The starting design is a 94-residue helical minibinder, modelled with its first and third helices lying against a bacterial carrier domain-containing protein. The structures and binding effects described here are model predictions, and experiments might show otherwise.

Target sequence: MLSEKELFEKLEDAIRAVLNTEEGDITKESMFKADLDAESIDYLDISYEIEQRTGVELDFTEALQYITEKKGDDITDISVQDIIDYMMLVLRKKEEEEKQ

Starting binder sequence: PEEDEVRKRALALFRGLFDEVEARLREAAAKDITEEEFLRIAEGERKGLVEGAREFLPQYGADRLFRQLELVINMFVALLSGALLIEMRARAAR

The predicted pose of the binder on its target:
């Protein structure tokens, strides 16, 4: 199973493949819209690039539900860490299923 | 190959549609309407975007891309609505 560090590195590569993040450092705390200048439609390309690198197809409905439960209602932006947290949950569930 | 080309075309088209929806929802949020009425308007916009995606993508055999785009549409409307509701509440509190 991917570590959080390995996952972050893959997410960084995916983000740079889609977004024009010329000089800023991407960090786990980076907000997709506020810090990385993402538009909502960019999530389509970002999710594609993430799947190519990780094999995980993002369910944005499920991801948003998870993030809302963690951060509360009326969220307006998503951080890289939010995606990491959701994806680690998905990967741990798959690993637990394989132990059976 | 063909899915990548269809995806690029969908991105270009829906980028424009998202901009138009955002403009309409910001205009609606600026009016003296209830949060319930605003959310009803936002749901109408979401349904319109999904219907547009449903009409566009299946003609290219891109059912997986349609599913992905629908999820992105849902997230777009949810996040935009959250931001605009916060602005509406802040304005009402002044």
């Amino acid at each position: 199973m991917l570590s959080e560090k390995e996952l972050f590195e893959k997410l960084e590569d995916a983000i740079r493949a889609v977004l024009n993040t010329e000089e800023g450092d991407i960090t786990k705390e980076s907000m997709f819209k506020a810090d990385l200048d993402a538009e909502s439609i960019d999530y389509l390309d970002i999710s594609y690039e993430i799947e190519q690198r990780t094999g995980v197809e993002l369910d944005f409905t499920e991801a948003l539900q998870y993030i809302t439960e963690k951060k509360g209602d009326d969220i307006t932006d998503i951080s890289v860490q939010d995606i990491i947290d959701y994806m680690m949950l998905v990967l741990r569930k798959k690993e637990e299923e394989e132990k059976q | 190959p063909e899915e990548d080309e269809v995806r690029k075309r969908a991105l270009a088209l829906f980028r424009g549609l998202f901009d138009e929806v955002e403009a309409r929802l910001r205009e609606a949020a600026a009016k003296d309407i209830t949060e319930e009425e605003f959310l009803r308007i936002a749901e109408g916009e979401r349904k319109g975007l999904v219907e547009g995606a449903r009409e566009f993508l299946p003609q290219y055999g891109a059912d997986r891309l349609f599913r992905q785009l629908e999820l992105v549409i849902n997230m777009f409307v949810a996040l935009l609505s959250g931001a605009l509701l916060i602005e509406m509440r802040a304005r009402a509190a002044r």

The site combines exposed hydrophobic side chains with many acidic ones. From the binder's first helix, Leu11 and Phe18 rest against target Ile41, while Arg7 forms a salt bridge with target Asp45 and Arg15 with target Glu39 and Asp42. Binder Asp19 also lies near Glu39. Along the third helix, Leu65, Leu71, Val72, Met75 and Phe76 cover a surface made of target Ser40, Tyr43, Leu44, Phe60 and Leu64. At one end of this stretch, binder Arg64 and Arg67 pair with target Glu51 and Glu57. At the other, binder Leu79, Ala83 and Arg89 meet the target loop around Thr76. Each trial mutates the best design so far, called the template, and is judged against it.

Trial 1 puts leucine in place of Phe76, on the third helix, and is predicted to be severely damaging. The phenylalanine ring lies against target Ser40, whereas the leucine variant cannot be placed on the target with confidence. Its contacts are therefore unknown, though the ring may help seat the helix. Phe76 stays.

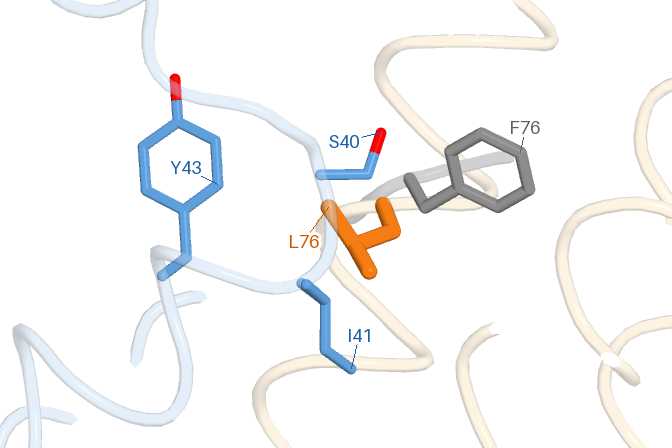
Leucine in place of Phe76 near target Ser40, Ile41 and Tyr43, with the old side chain gray, the new one orange and target residues blue. Only one of the repeated predictions is pictured each time, with dashes for its possible hydrogen bonds; the text counts only contacts that most of the models share.

With glutamine in place of Leu71, also on the third helix, trial 2 is predicted to bind far more tightly. Leucine only leans on target Phe60. Glutamine keeps that contact, extends to target Asp59 and hydrogen-bonds to the Phe60 backbone, while binder Phe14 comes against target Ile41. The amide probably satisfies a backbone group that a hydrocarbon can only cover. This variant becomes the template.

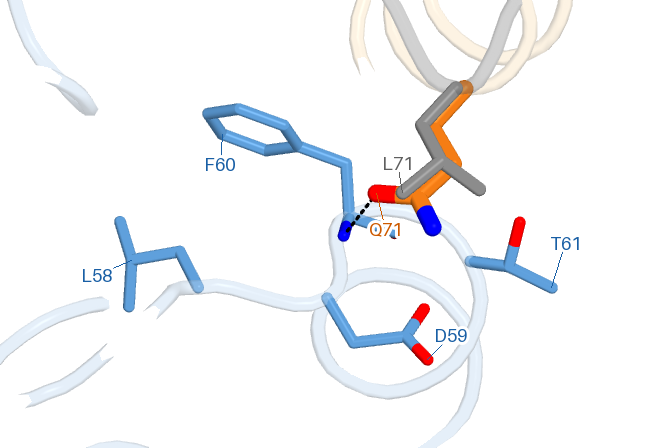
Glutamine in place of Leu71, beside target Leu58, Asp59, Phe60 and Thr61.

Trial 3 combines tyrosine in place of Phe56 with aspartate in place of Asn74, and the pair is predicted to be tolerated, without benefit. Position 56, on the second helix, makes no lasting target contact with either ring. On the third helix, Asn74 has none either, and aspartate only grazes target Thr61. Both positions appear peripheral, and neither mutation is kept.

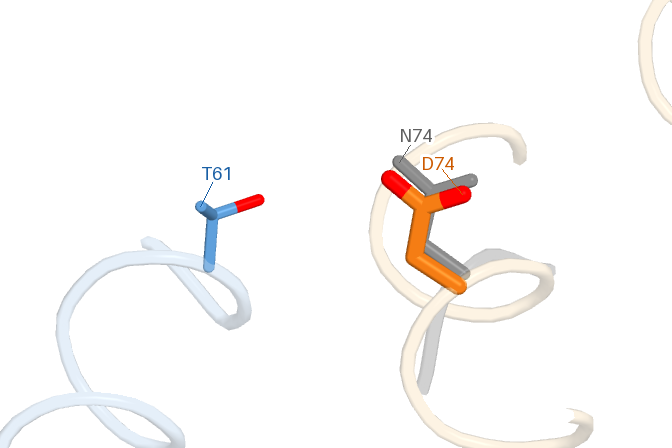
Aspartate in place of Asn74, shown with target Thr61.

Asparagine in place of both Gln68 and Phe76 makes trial 4 a much poorer predicted binder. Position 68, on the third helix, touches the target only lightly before and after. Asn76 hydrogen-bonds to the backbone of target Ser40 and contacts Ser40 and Tyr43, so a new hydrogen bond is no guarantee of improvement. Trial 1 makes the missing ring the likelier cause, although the two mutations are not separated here.

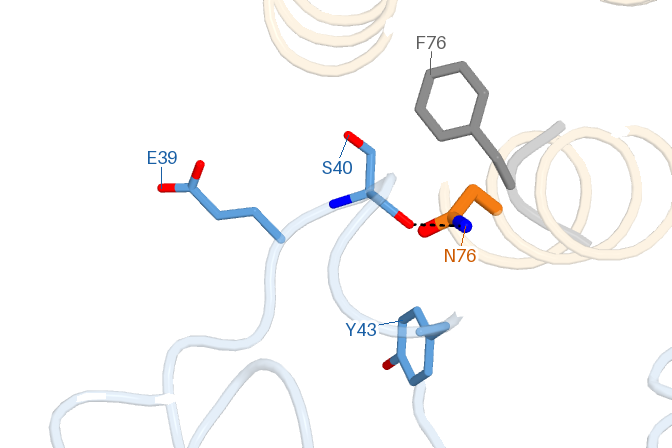
Asparagine in place of Phe76, near target Glu39, Ser40 and Tyr43.

In trial 5, leucine in place of Gln71 and phenylalanine in place of Arg89 are predicted to weaken binding greatly. Leucine contacts target Phe60, Thr61 and Leu64 but cannot make the backbone hydrogen bond. Late in the third helix, Phe89 gives up a salt bridge to target Asp74 and finds no stable partner. Undoing trial 2 could account for much of the loss, leaving the share of position 89 uncertain.

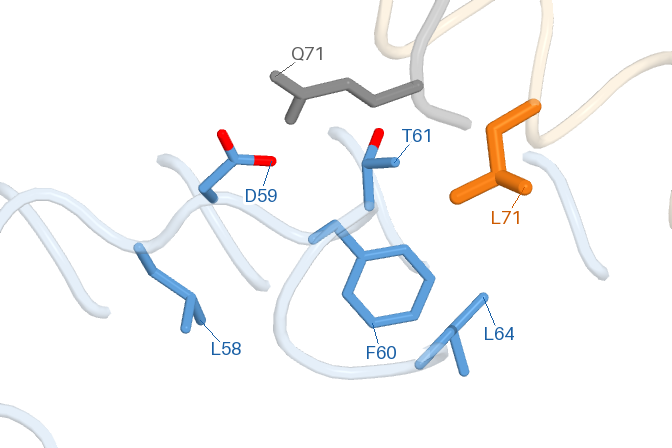
Leucine in place of Gln71, with target Asp59, Phe60, Thr61 and Leu64.

Trial 6, phenylalanine in place of Arg15 on the first helix, is predicted to be harmful. The ring lies against target Glu39 and Ile41, but the arginine's salt bridges to Glu39 and Asp42 are gone. Covering this acidic patch seems a poor substitute for complementing its charge.

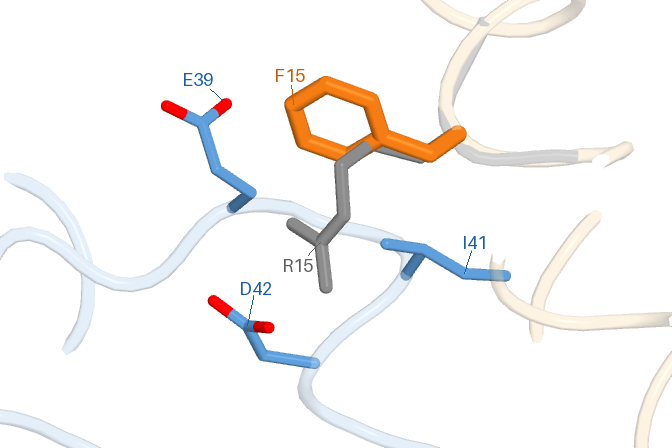
Phenylalanine in place of Arg15, beside target Glu39, Ile41 and Asp42.

Trial 7 pairs lysine in place of Arg7 with phenylalanine in place of Arg15 and is predicted to bind more weakly. Lys7 holds neither of the arginine's partners, target Asp45 and Tyr48. Phe15 now settles against target Ser40, Ile41 and Leu44, and binder Leu11 loses its contacts with Ile41 and Asp45. New contacts along the third helix do not compensate. Since Phe15 is unfavorable alone, the lysine need not be to blame.

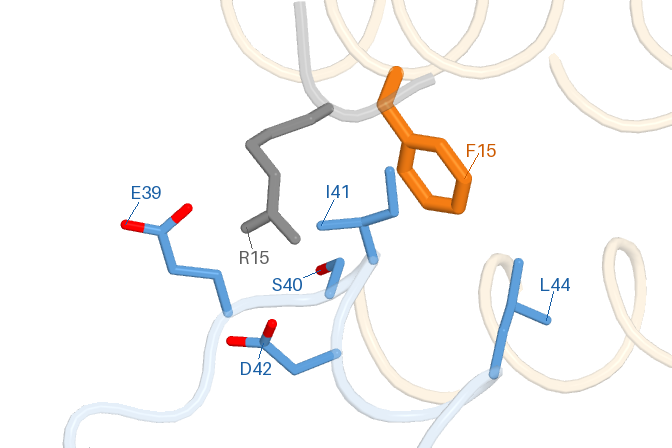
Phenylalanine in place of Arg15, among target Glu39, Ser40, Ile41, Asp42 and Leu44.

Phenylalanine in place of Leu69, on the third helix, gives a poorer predicted binder in trial 8. Leucine merely brushes target Ile41 and Leu44, and the ring makes fuller contact with Leu44. However, binder Leu11, Phe14 and Leu65 lose their contacts with target Asp45, Ile41 and Leu44, respectively. The extra bulk may win its own contact by displacing its neighbors.

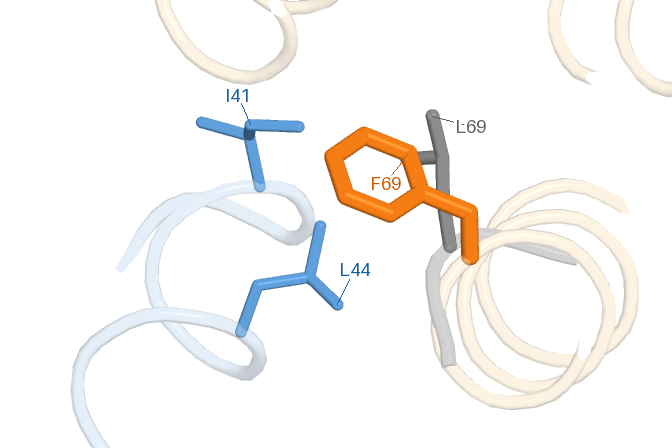
Phenylalanine in place of Leu69, next to target Ile41 and Leu44.

Trial 9 introduces leucine in place of Phe18, on the first helix, and is predicted to weaken binding. Phenylalanine spans target Ser40 and Ile41, while leucine reaches only Ile41. Binder Leu11, Phe14 and Leu65 also lose contacts, suggesting that the broad ring supports the fit beyond its own position.

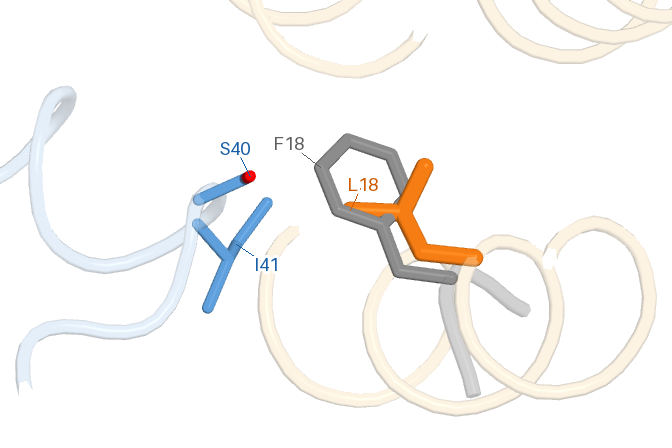
Leucine in place of Phe18, with target Ser40 and Ile41.

Lysine in place of Arg7 together with alanine in place of Leu11 is predicted to be harmless in trial 10. This time lysine preserves the salt bridge to target Asp45, though not the contact with Tyr48. Alanine only skims target Ile41, where leucine meets Ile41, Leu44 and Asp45. This end of the first helix appears forgiving of smaller side chains, but the template stays as it is.

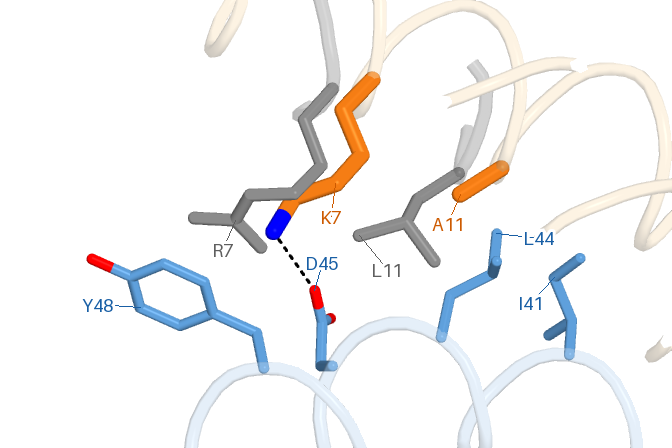
Lysine in place of Arg7 and alanine in place of Leu11, with target Ile41, Leu44, Asp45 and Tyr48.

Trial 11 sets asparagine in place of Gly82, on the third helix, and is predicted to be advantageous. Glycine hardly reaches target Thr76. Asparagine lies against target Asp74 and hydrogen-bonds to the backbone of Asp73 and Ile75, while binder Val72 loses touch with target Tyr43. A side chain here probably helps by engaging a stretch of loop that glycine cannot reach. Asn82 joins Gln71 in the template.

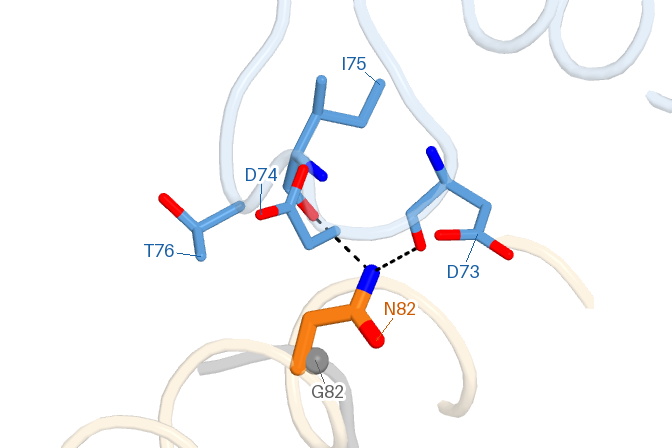
Asparagine in place of Gly82, alongside target Asp73, Asp74, Ile75 and Thr76.

In trial 12, methionine in place of Val72 is predicted to be damaging. From the third helix, valine contacts target Phe60, and methionine adds Tyr43 and Leu44. Meanwhile binder Leu65 loses its hold on target Leu44. As in trial 8, a larger residue may be crowding a region that already fits.

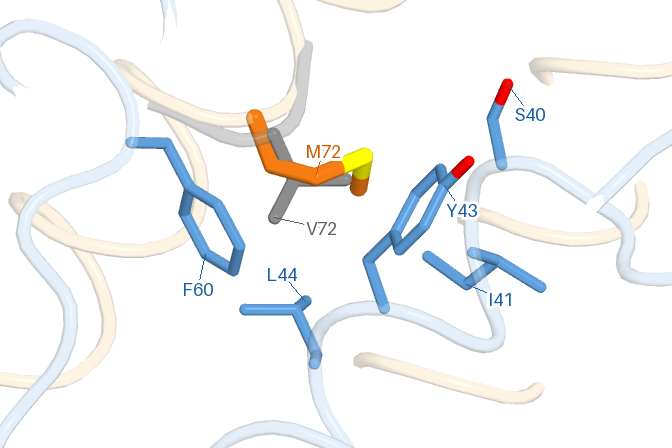
Methionine in place of Val72, near target Tyr43, Leu44 and Phe60.

Lysine in place of Arg64, on the third helix, is predicted to be neutral in trial 13. Both residues form salt bridges with target Glu51 and Glu57 and lie along Glu57. The positive charge seems to matter more than the group that carries it, and the template keeps arginine.

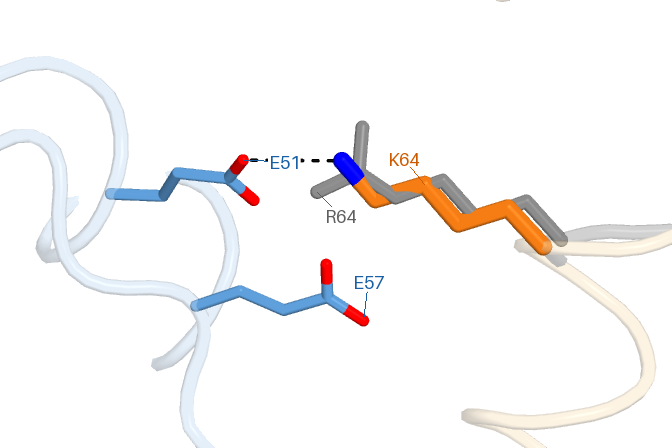
Lysine in place of Arg64, with target Glu51 and Glu57.

Trial 14, with histidine in place of Phe18, is predicted to bind more weakly. Histidine hydrogen-bonds to target Ser40 but gives up the close fit over Ser40 and Ile41, and contacts around target Leu44 rearrange. A smaller, more polar ring is plausibly a worse cover for the hydrophobic isoleucine.

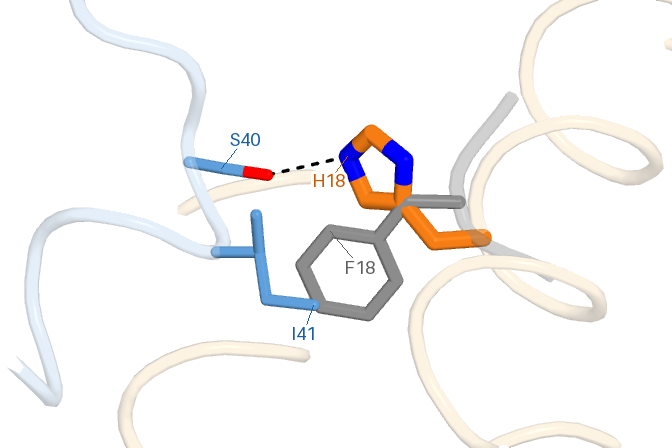
Histidine in place of Phe18, beside target Ser40 and Ile41.

Trial 15 tests lysine in place of Asn82, which is predicted to be tolerated, with no clear change. Lysine retains the hydrogen bond to the backbone of target Asp73, loses the one to Ile75, and rests against Asp74 and Thr76. The loop apparently accepts more than one kind of partner. Asparagine stays in the template.

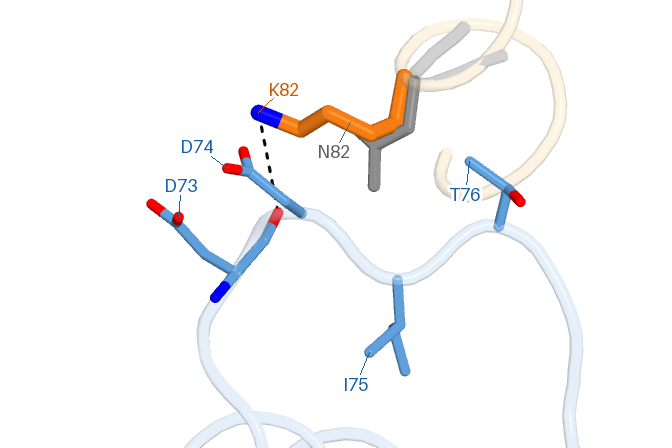
Lysine in place of Asn82, near target Asp73, Asp74, Ile75 and Thr76.

Tyrosine in place of Phe18 makes trial 16 a poorer predicted binder. Both rings cover target Ser40 and Ile41, so the local contacts do not explain the result. Binder Arg26 does come near the like-charged target Lys33, and the added hydroxyl may be awkward to accommodate, but neither is established as the cause.

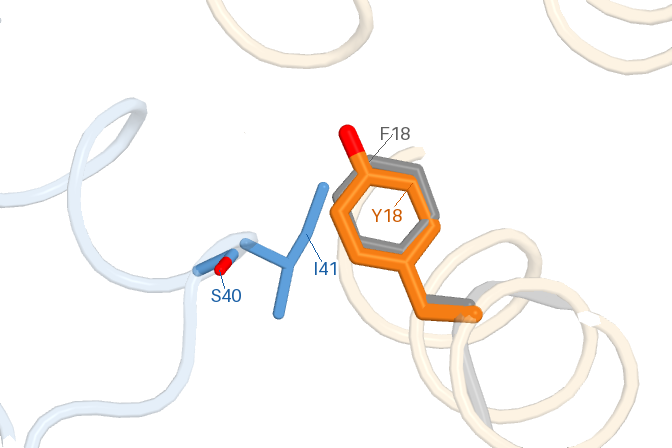
Tyrosine in place of Phe18, shown with target Ser40 and Ile41.

In trial 17, methionine in place of Asn82 is predicted to be harmless, though no improvement. It contacts target Asp74 and Thr76 without either of the asparagine's backbone hydrogen bonds. Asparagine, lysine and methionine all reach Asp74 and fare alike, so the advantage over glycine probably comes more from filling this space than from particular bonds. The template is unchanged.

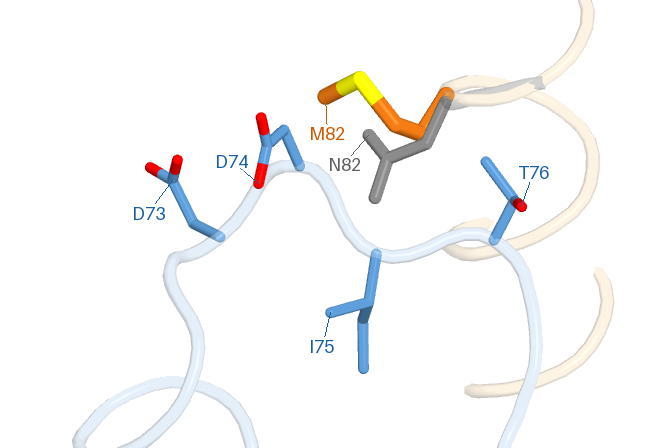
Methionine in place of Asn82, with target Asp73, Asp74, Ile75 and Thr76.

Arginine in place of Gln68 leaves predicted binding about the same in trial 18. Glutamine makes only glancing contact with target Leu44 and Glu57, whereas arginine forms salt bridges with Glu51 and Glu57. Binder Arg64 already pairs with both acids, which may leave little for another positive charge to add. The mutation is not carried forward.

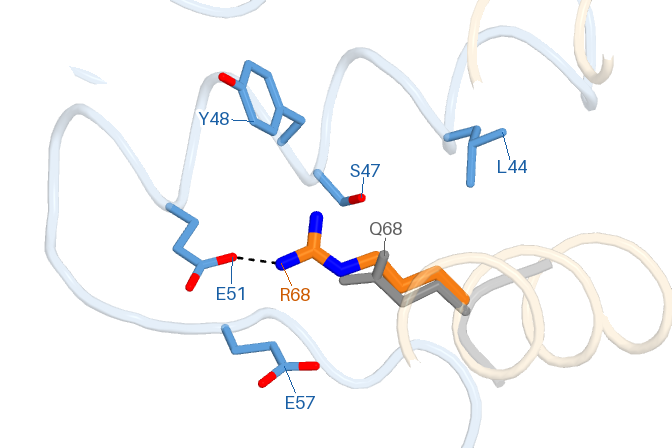
Arginine in place of Gln68, among target Leu44, Tyr48, Glu51 and Glu57.

Trial 19 puts valine in place of Leu11 and arginine in place of Asp19, both on the first helix, and is predicted to strengthen binding. Valine keeps the leucine's contacts with target Ile41 and Leu44. Arg19 turns a like-charge encounter with target Glu39 into a salt bridge, and binder Arg15 now also lies against Glu39. The charge reversal is the more obvious explanation, but neither mutation is tested alone. Both enter the template.

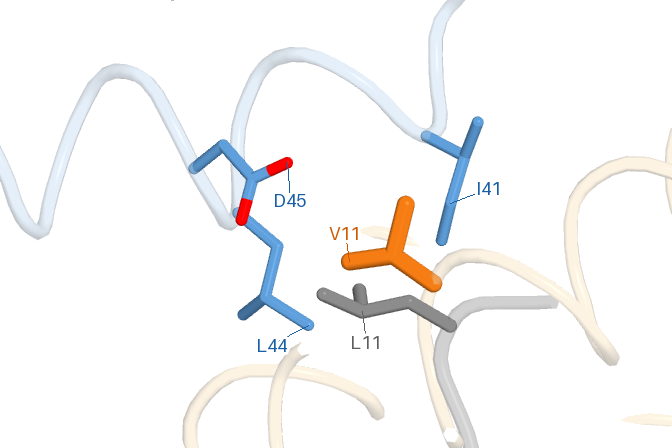
Valine in place of Leu11, next to target Ile41, Leu44 and Asp45.

The best design overall carries valine in place of Leu11, arginine in place of Asp19, glutamine in place of Leu71 and asparagine in place of Gly82. It is a far better predicted binder than the starting design, and its interface is modelled with confidence.

Final binder sequence: PEEDEVRKRAVALFRGLFREVEARLREAAAKDITEEEFLRIAEGERKGLVEGAREFLPQYGADRLFRQLEQVINMFVALLSNALLIEMRARAAR

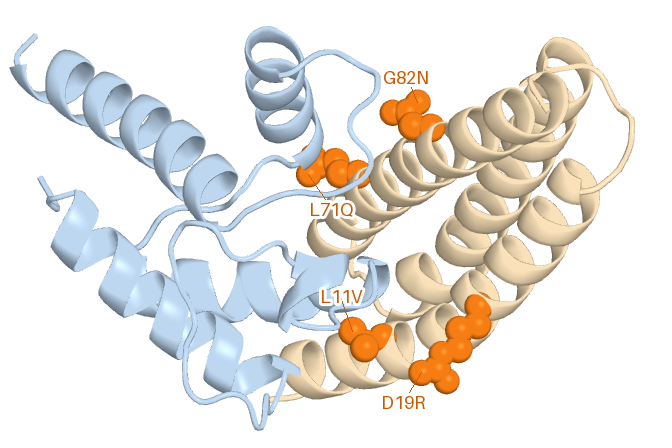
The whole final complex, with the target pale blue, the binder pale orange and side chains that differ from the start as orange spheres.

Against this target, the predictions favor a closely fitted hydrophobic center, with phenylalanine at binder positions 18 and 76 over the target's Ser40 and Ile41 patch. Beside it, they favor glutamine at position 71, which can bond to the backbone of target Phe60, and a side chain at position 82 that reaches target Asp74, whether asparagine, lysine or methionine. Binder Leu65, Met75 and Leu79 also contribute contacts, though no trial tests them.

Around the center, the predictions favor positive charge facing the target's acids: Arg15 toward target Glu39 and Asp42, arginine or lysine at position 64 toward target Glu51 and Glu57, and probably Arg19, which is assessed only together with Val11. Binder positions 7 and 11 appear more permissive. The changes to avoid are replacing Phe18 or Phe76, trading Arg15 or Gln71 for a hydrophobic residue, and adding bulk at positions 69 and 72, where new contacts with target Leu44 come at the expense of existing ones and binding is predicted to weaken.